Changing a nanobody against a phosphopantetheine binding protein

This site asks a binder to cover hydrophobic side chains on a mostly helical surface crowded with glutamates. Burying the former is generally favorable, while taking water from the latter is costly unless something replaces it. The target is a phosphopantetheine binding protein from Rhodobacterales, possibly just one domain of it. All structures and binding effects here are computed, not measured, and may be mistaken.

Target: MTDYSAQIIEAICEIDETRSPGSLGPQTRFEADLGFDSGSFIELFLILEETVEGFTLGSARLAPEDFSTIQALSDFIVRRMIELRVAA

Starting nanobody: DVQLVESGGGLVHPGGSLRLSCAASGRTDSIKVMGWFRQAPGKDREFVAAIHWIGGVTYYADSVQGRFTISRDNDKNSVYLQMNSLKPEDTAVYYCAAKESVIRPRRPEEYDYWGRGTQVTVSS

Numbering is sequential along each chain. Changes are always in the nanobody, and the residues they touch belong to the target. Each trial is compared with the current lead, initially the starting design.

Trial 1. Y59→F + I103→A. In CDR2, Y59 rests against the target's E43 and hydrogen bonds to it, while I103 in CDR3 lies against I47. The modelled interaction gets much weaker, and the variant cannot be placed reliably. Losing either the tyrosine hydroxyl or the isoleucine's bulk could be responsible.

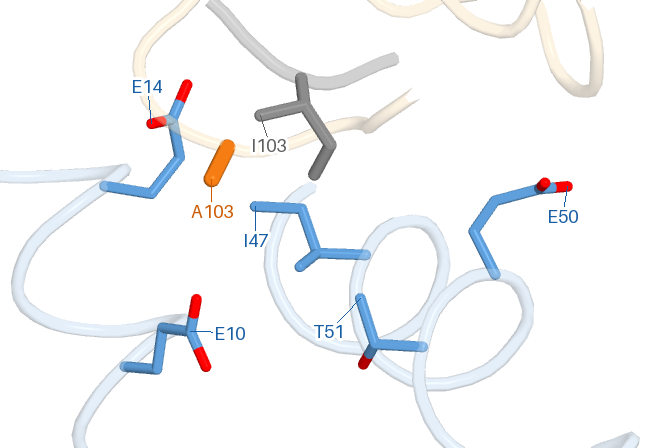
I103→A near target E10, E14, I47, E50 and T51, with the old side chain gray, the new one orange and target residues blue. The close-ups each come from a single predicted structure, whose polar contacts are dashed; the description keeps to bonds found in a majority of the models.

Trial 2. V57→I + E100→G. V57 in CDR2 contacts I42 and E43, and E100 in CDR3 only grazes E50. The pair is predicted to be tolerated, with no clear gain, so the lead stays. I57 and G100 make much the same contacts as their predecessors. Nanobody V102 gains contact with E50 while H52 loses L46, perhaps an even trade.

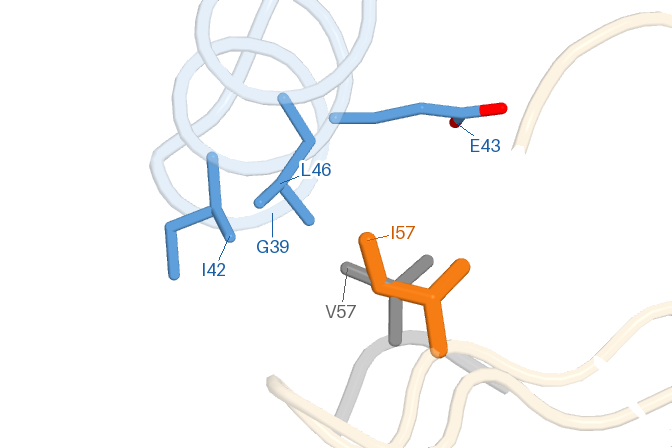
V57→I with target G39, I42, E43 and L46.

Trial 3. G55→F + V102→S. G55 in CDR2 sits at the edge of I42. V102 in CDR3 touches I47, and its backbone hydrogen bonds to E50. These changes are predicted to be very damaging and leave no dependable binding geometry. Phenylalanine may crowd the loop, or serine may cover I47 poorly.

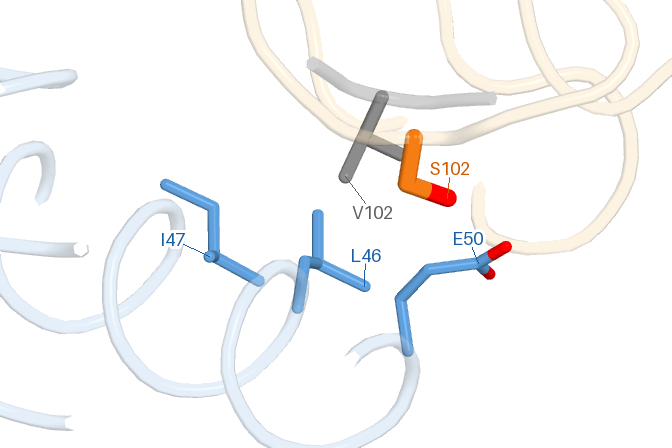
V102→S with target L46, I47 and E50.

Trial 4. I54→E. This CDR2 isoleucine has only a glancing contact with L46. The modelled interaction gets weaker, and its geometry becomes uncertain. An extra negative charge near an acidic surface is a plausible cost, at least in this version of the loop.

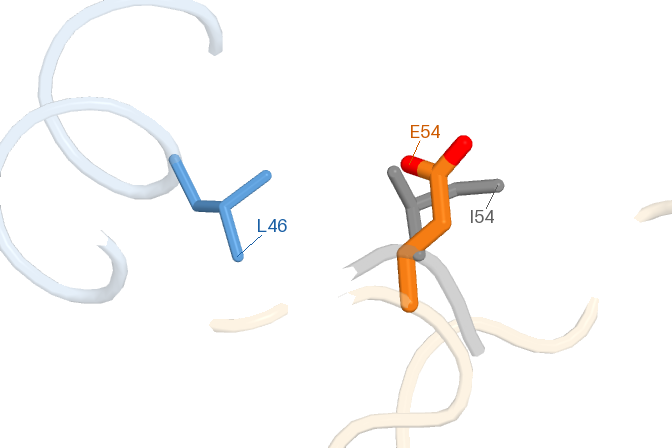
I54→E beside target L46.

Trial 5. R104→Q. R104 in CDR3 forms a salt bridge with E14. The change is predicted to be damaging. There is no trustworthy complex to inspect, but glutamine keeps hydrogen bonding ability while dropping the charge, which suggests that the charge is what counts here.

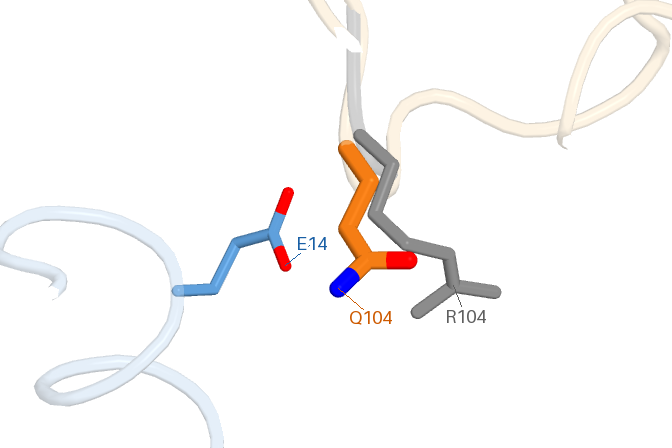
R104→Q beside target E14.

Trial 6. I31→T + Y59→K. I31 in CDR1 has no consistent target contact, and Y59 leans on E43 and hydrogen bonds to it. The modelled interaction gets much stronger, making this the current lead. K59 still lies along E43, now with a salt bridge, and also hydrogen bonds to the backbone of I15. Nanobody H52 picks up contact with E43, and V102 with L46. Lysine's long, positively tipped chain is the likelier cause, since T31 stays off the interface, but neither change is tested alone.

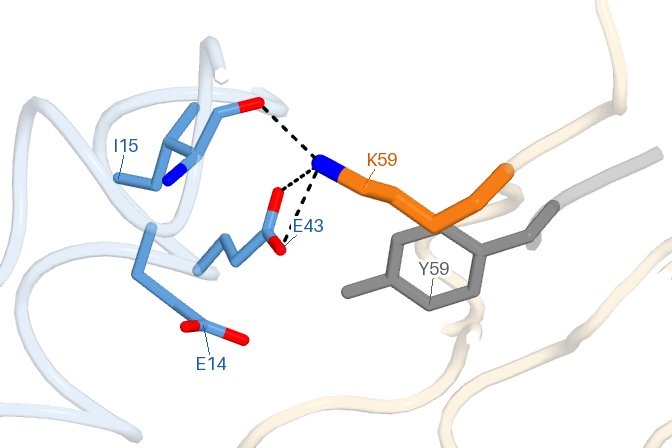
Y59→K with target E14, I15 and E43.

Trial 7. G55→L + V57→I. G55 skims I42, and V57 contacts I42 and E43. Together they are predicted to be highly damaging. L55 reaches I42 and L46, and nanobody R106 meets E17, but I57 keeps only E43, and K59 no longer lies along that glutamate. Since V57→I was tolerated in trial 2, suspicion falls on leucine displacing its neighbors, though the background differs.

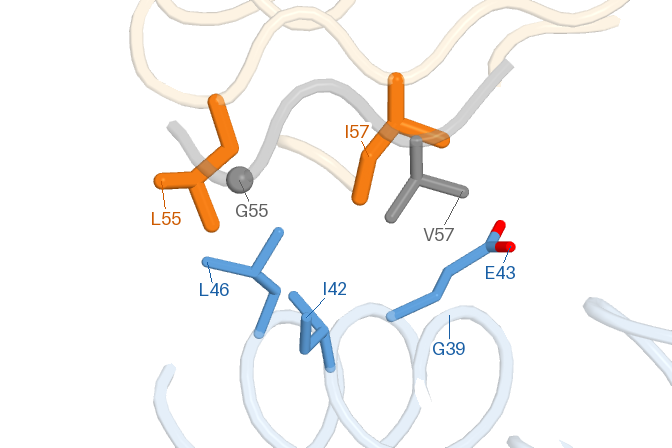
V57→I and G55→L with target G39, I42, E43 and L46.

Trial 8. S101→K + P105→S. Both are in CDR3, where S101 hydrogen bonds to E50 and P105 brushes E14. The modelled interaction gets far weaker. K101 touches E50 without a salt bridge, and the bridge from K32 in CDR1 to E50 disappears. New backbone hydrogen bonds join S105 to E14 and I103 to E50, while I103 and R104 both reach E10. The loop seems to rearrange, and these gains apparently fail to cover the losses.

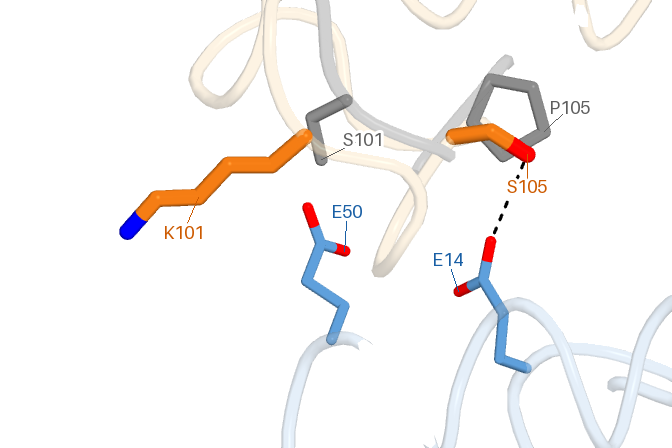
S101→K and P105→S with target E14 and E50.

Trial 9. W53→L + I54→E. W53 in CDR2 makes no lasting target contact, while I54 now rests on L46. The combination is predicted to be advantageous and becomes the current lead. L53 stays off the target, E54 keeps the L46 contact, presumably through its methylenes, and nanobody H52 gains a hydrogen bond to E43. I54→E alone fared worse in trial 4, so its effect may depend on L53 or the changes from trial 6. The contacts don't settle which.

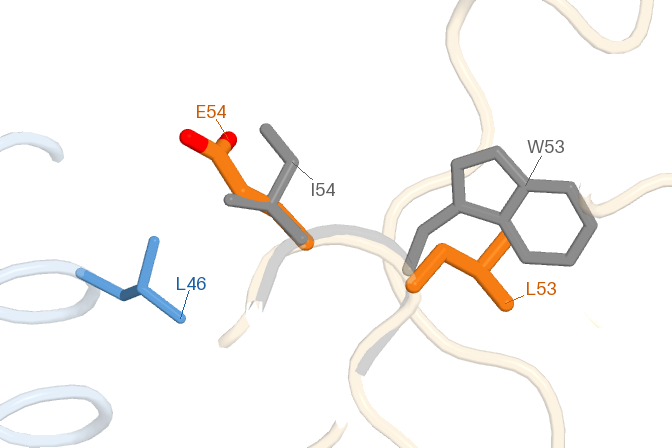
I54→E and W53→L with target L46.

Trial 10. S101→W + V102→A. S101 hydrogen bonds to E50. V102 spans L46, I47 and E50, with its backbone also bonded to E50. The modelled interaction gets much weaker, with no convincing placement on the target. Tryptophan may not fit where serine does, and alanine would leave less hydrophobic cover.

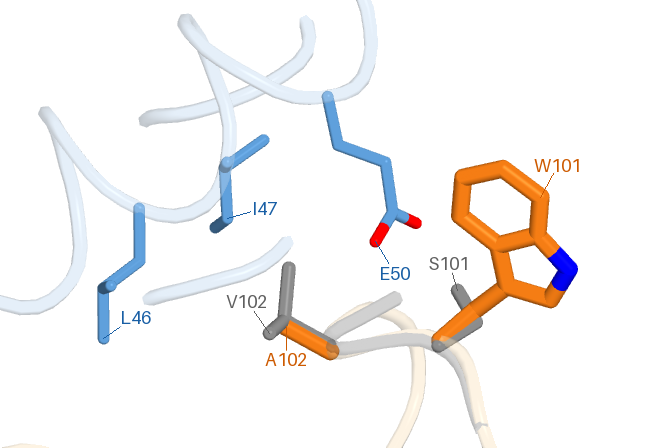
V102→A and S101→W, laid onto the earlier design's pose, with target L46, I47 and E50.

Trial 11. I103→R. The isoleucine sits against I47. With this single change the modelled interaction gets stronger, and it is carried forward. R103 forms salt bridges with E10 and E14 and lies along E50 and T51. Nanobody K32 and R106 lose their bridges to E50 and E17, respectively, and V57 loses E43. Arginine probably outweighs this by reaching neighboring glutamates while its stem still covers target surface.

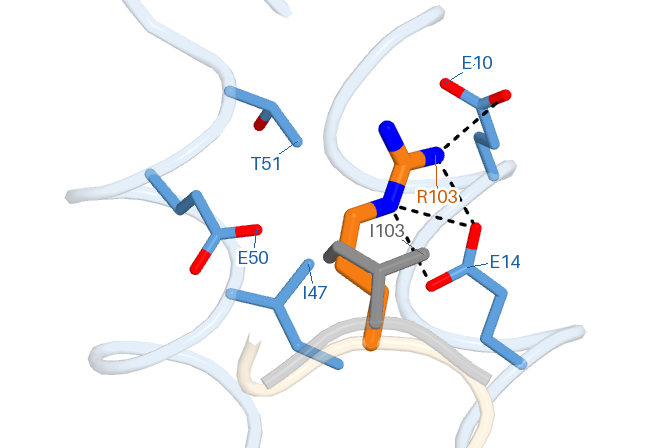
I103→R with target E10, E14, I47, E50 and T51.

Trial 12. G55→S + V102→T. G55 is just within reach of I42, and V102 covers L46, I47 and E50. The predicted effect is severely damaging. T102 adds a hydrogen bond to E50 but loses I47, while S55 only skims I42 and L46. Nanobody R106 bonds to the I15 backbone, but H52 lets go of E43 and E54 of L46. A disturbed CDR2, a more polar residue at 102, or both could explain it.

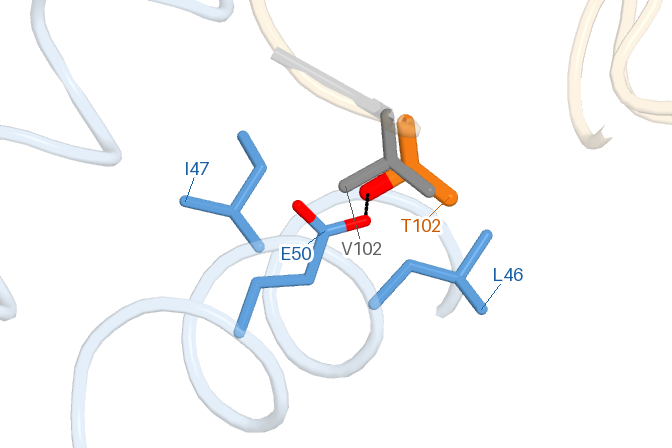
V102→T with target L46, I47 and E50.

Trial 13. R103→G. R103 bridges to E10 and E14 and touches E50 and T51. Without it the modelled interaction gets far weaker. G103 makes only faint contact with E14, I47 and E50, and nanobody S101 loses its hydrogen bond to E50. Besides removing charge and bulk, glycine may loosen the loop.

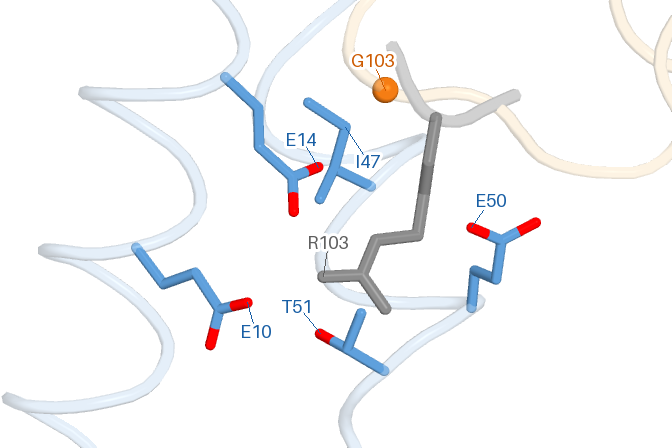
R103→G with target E10, E14, I47, E50 and T51.

Trial 14. S101→G. The serine hydrogen bonds to E50. Small as it is, this change is predicted to be very damaging, and no reliable complex emerges. Glycine cannot crowd anything, so the likely cost is the missing hydroxyl, added flexibility, or both.

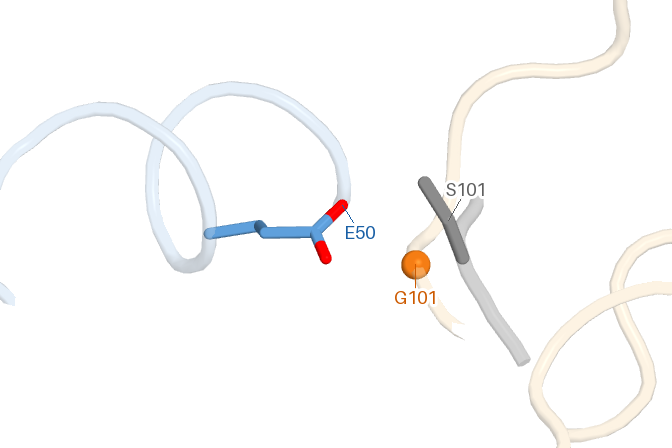
S101→G beside target E50.

Trial 15. V102→I + R106→W. V102 meets L46, I47 and E50, and R106 in CDR3 lightly touches E17. Here the modelled interaction gets much weaker. I102 keeps valine's contacts, and W106 lies against E14 and E17, hydrogen bonding to the latter. Nanobody K32 regains its E50 bridge and V57 regains E43, but V57 leaves G39, and H52 loses L46 and its hydrogen bond to E43. Extra bulk may shift CDR2, and the lost positive charge may also matter.

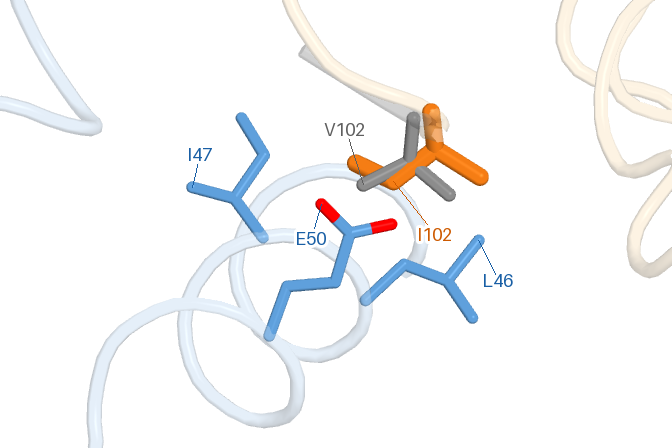
V102→I with target L46, I47 and E50.

Trial 16. S101→I + P105→N. S101 hydrogen bonds to E50, and P105 now sits at the fringe of E43. The pair is predicted to be strongly damaging. I101 scarcely reaches E50, and N105 only grazes E14 and E43. Nanobody R103 trades its E10 and E14 bridges for contact with I47 and a backbone bond to E50. V57 regains E43, but K59 loses the I15 backbone. Serine, proline or both may help aim the charged side chains.

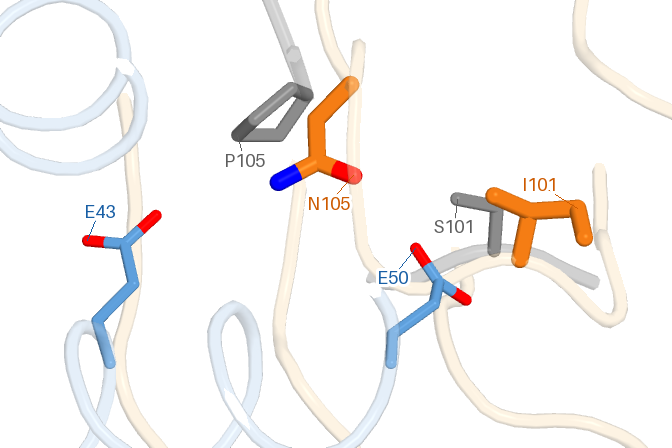
S101→I and P105→N with target E43 and E50.

Trial 17. V57→S. V57 now rests against G39 and I42. The modelled interaction gets weaker. S57 only brushes G39 and E43, nanobody H52 loses its hydrogen bond to E43, and K59 no longer lies along it. Hydrophobic bulk at 57 seems to brace these neighbors.

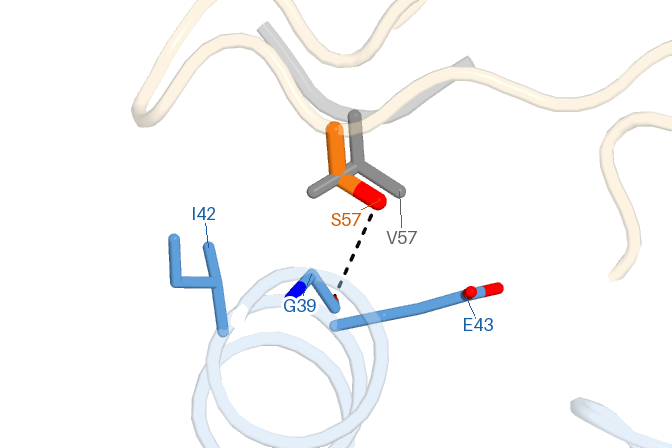
V57→S with target G39, I42 and E43.

The best design overall comes from trial 11 and carries I31→T + W53→L + I54→E + Y59→K + I103→R. Its modelled interaction is much stronger than the starting design's, and its interface is predicted with confidence.

Final nanobody: DVQLVESGGGLVHPGGSLRLSCAASGRTDSTKVMGWFRQAPGKDREFVAAIHLEGGVTKYADSVQGRFTISRDNDKNSVYLQMNSLKPEDTAVYYCAAKESVRRPRRPEEYDYWGRGTQVTVSS

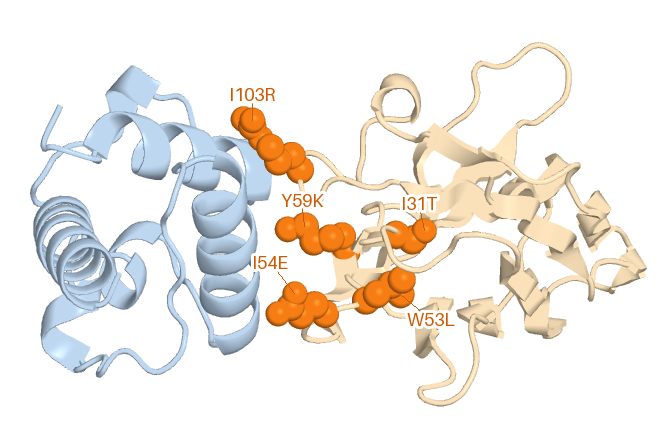
The whole final complex, with the target pale blue, the nanobody pale orange and side chains that differ from the start as orange spheres.

The predictions favor long, positive side chains facing the target's glutamates: K59 at E43, R103 at E10 and E14, and R104 at E14. Single changes support both arginines, whereas K59 arrives with a partner. Nanobody R107 also bridges to E17 but is untested. Position matters, since lysine at 101 finds no salt bridge.

Against the target's G39, I42, L46 and I47, they favor compact hydrophobic residues, namely V57 and V102, with isoleucine at 57 tolerated in one pairing. Nanobody H52 supplies a hydrogen bond to E43 and touches L46, as does E54, whose value appears to depend on context. The target's E50 is best served by the small, polar S101 and the backbone of V102.

The predictions argue against neutralizing R104, shrinking R103, putting serine at 57 or replacing S101. Every variant that alters G55, V102, P105 or R106 also fares badly, though always alongside another change. Be wary of a new contact that comes at the expense of the existing ones around the target's E43, E50 and E14.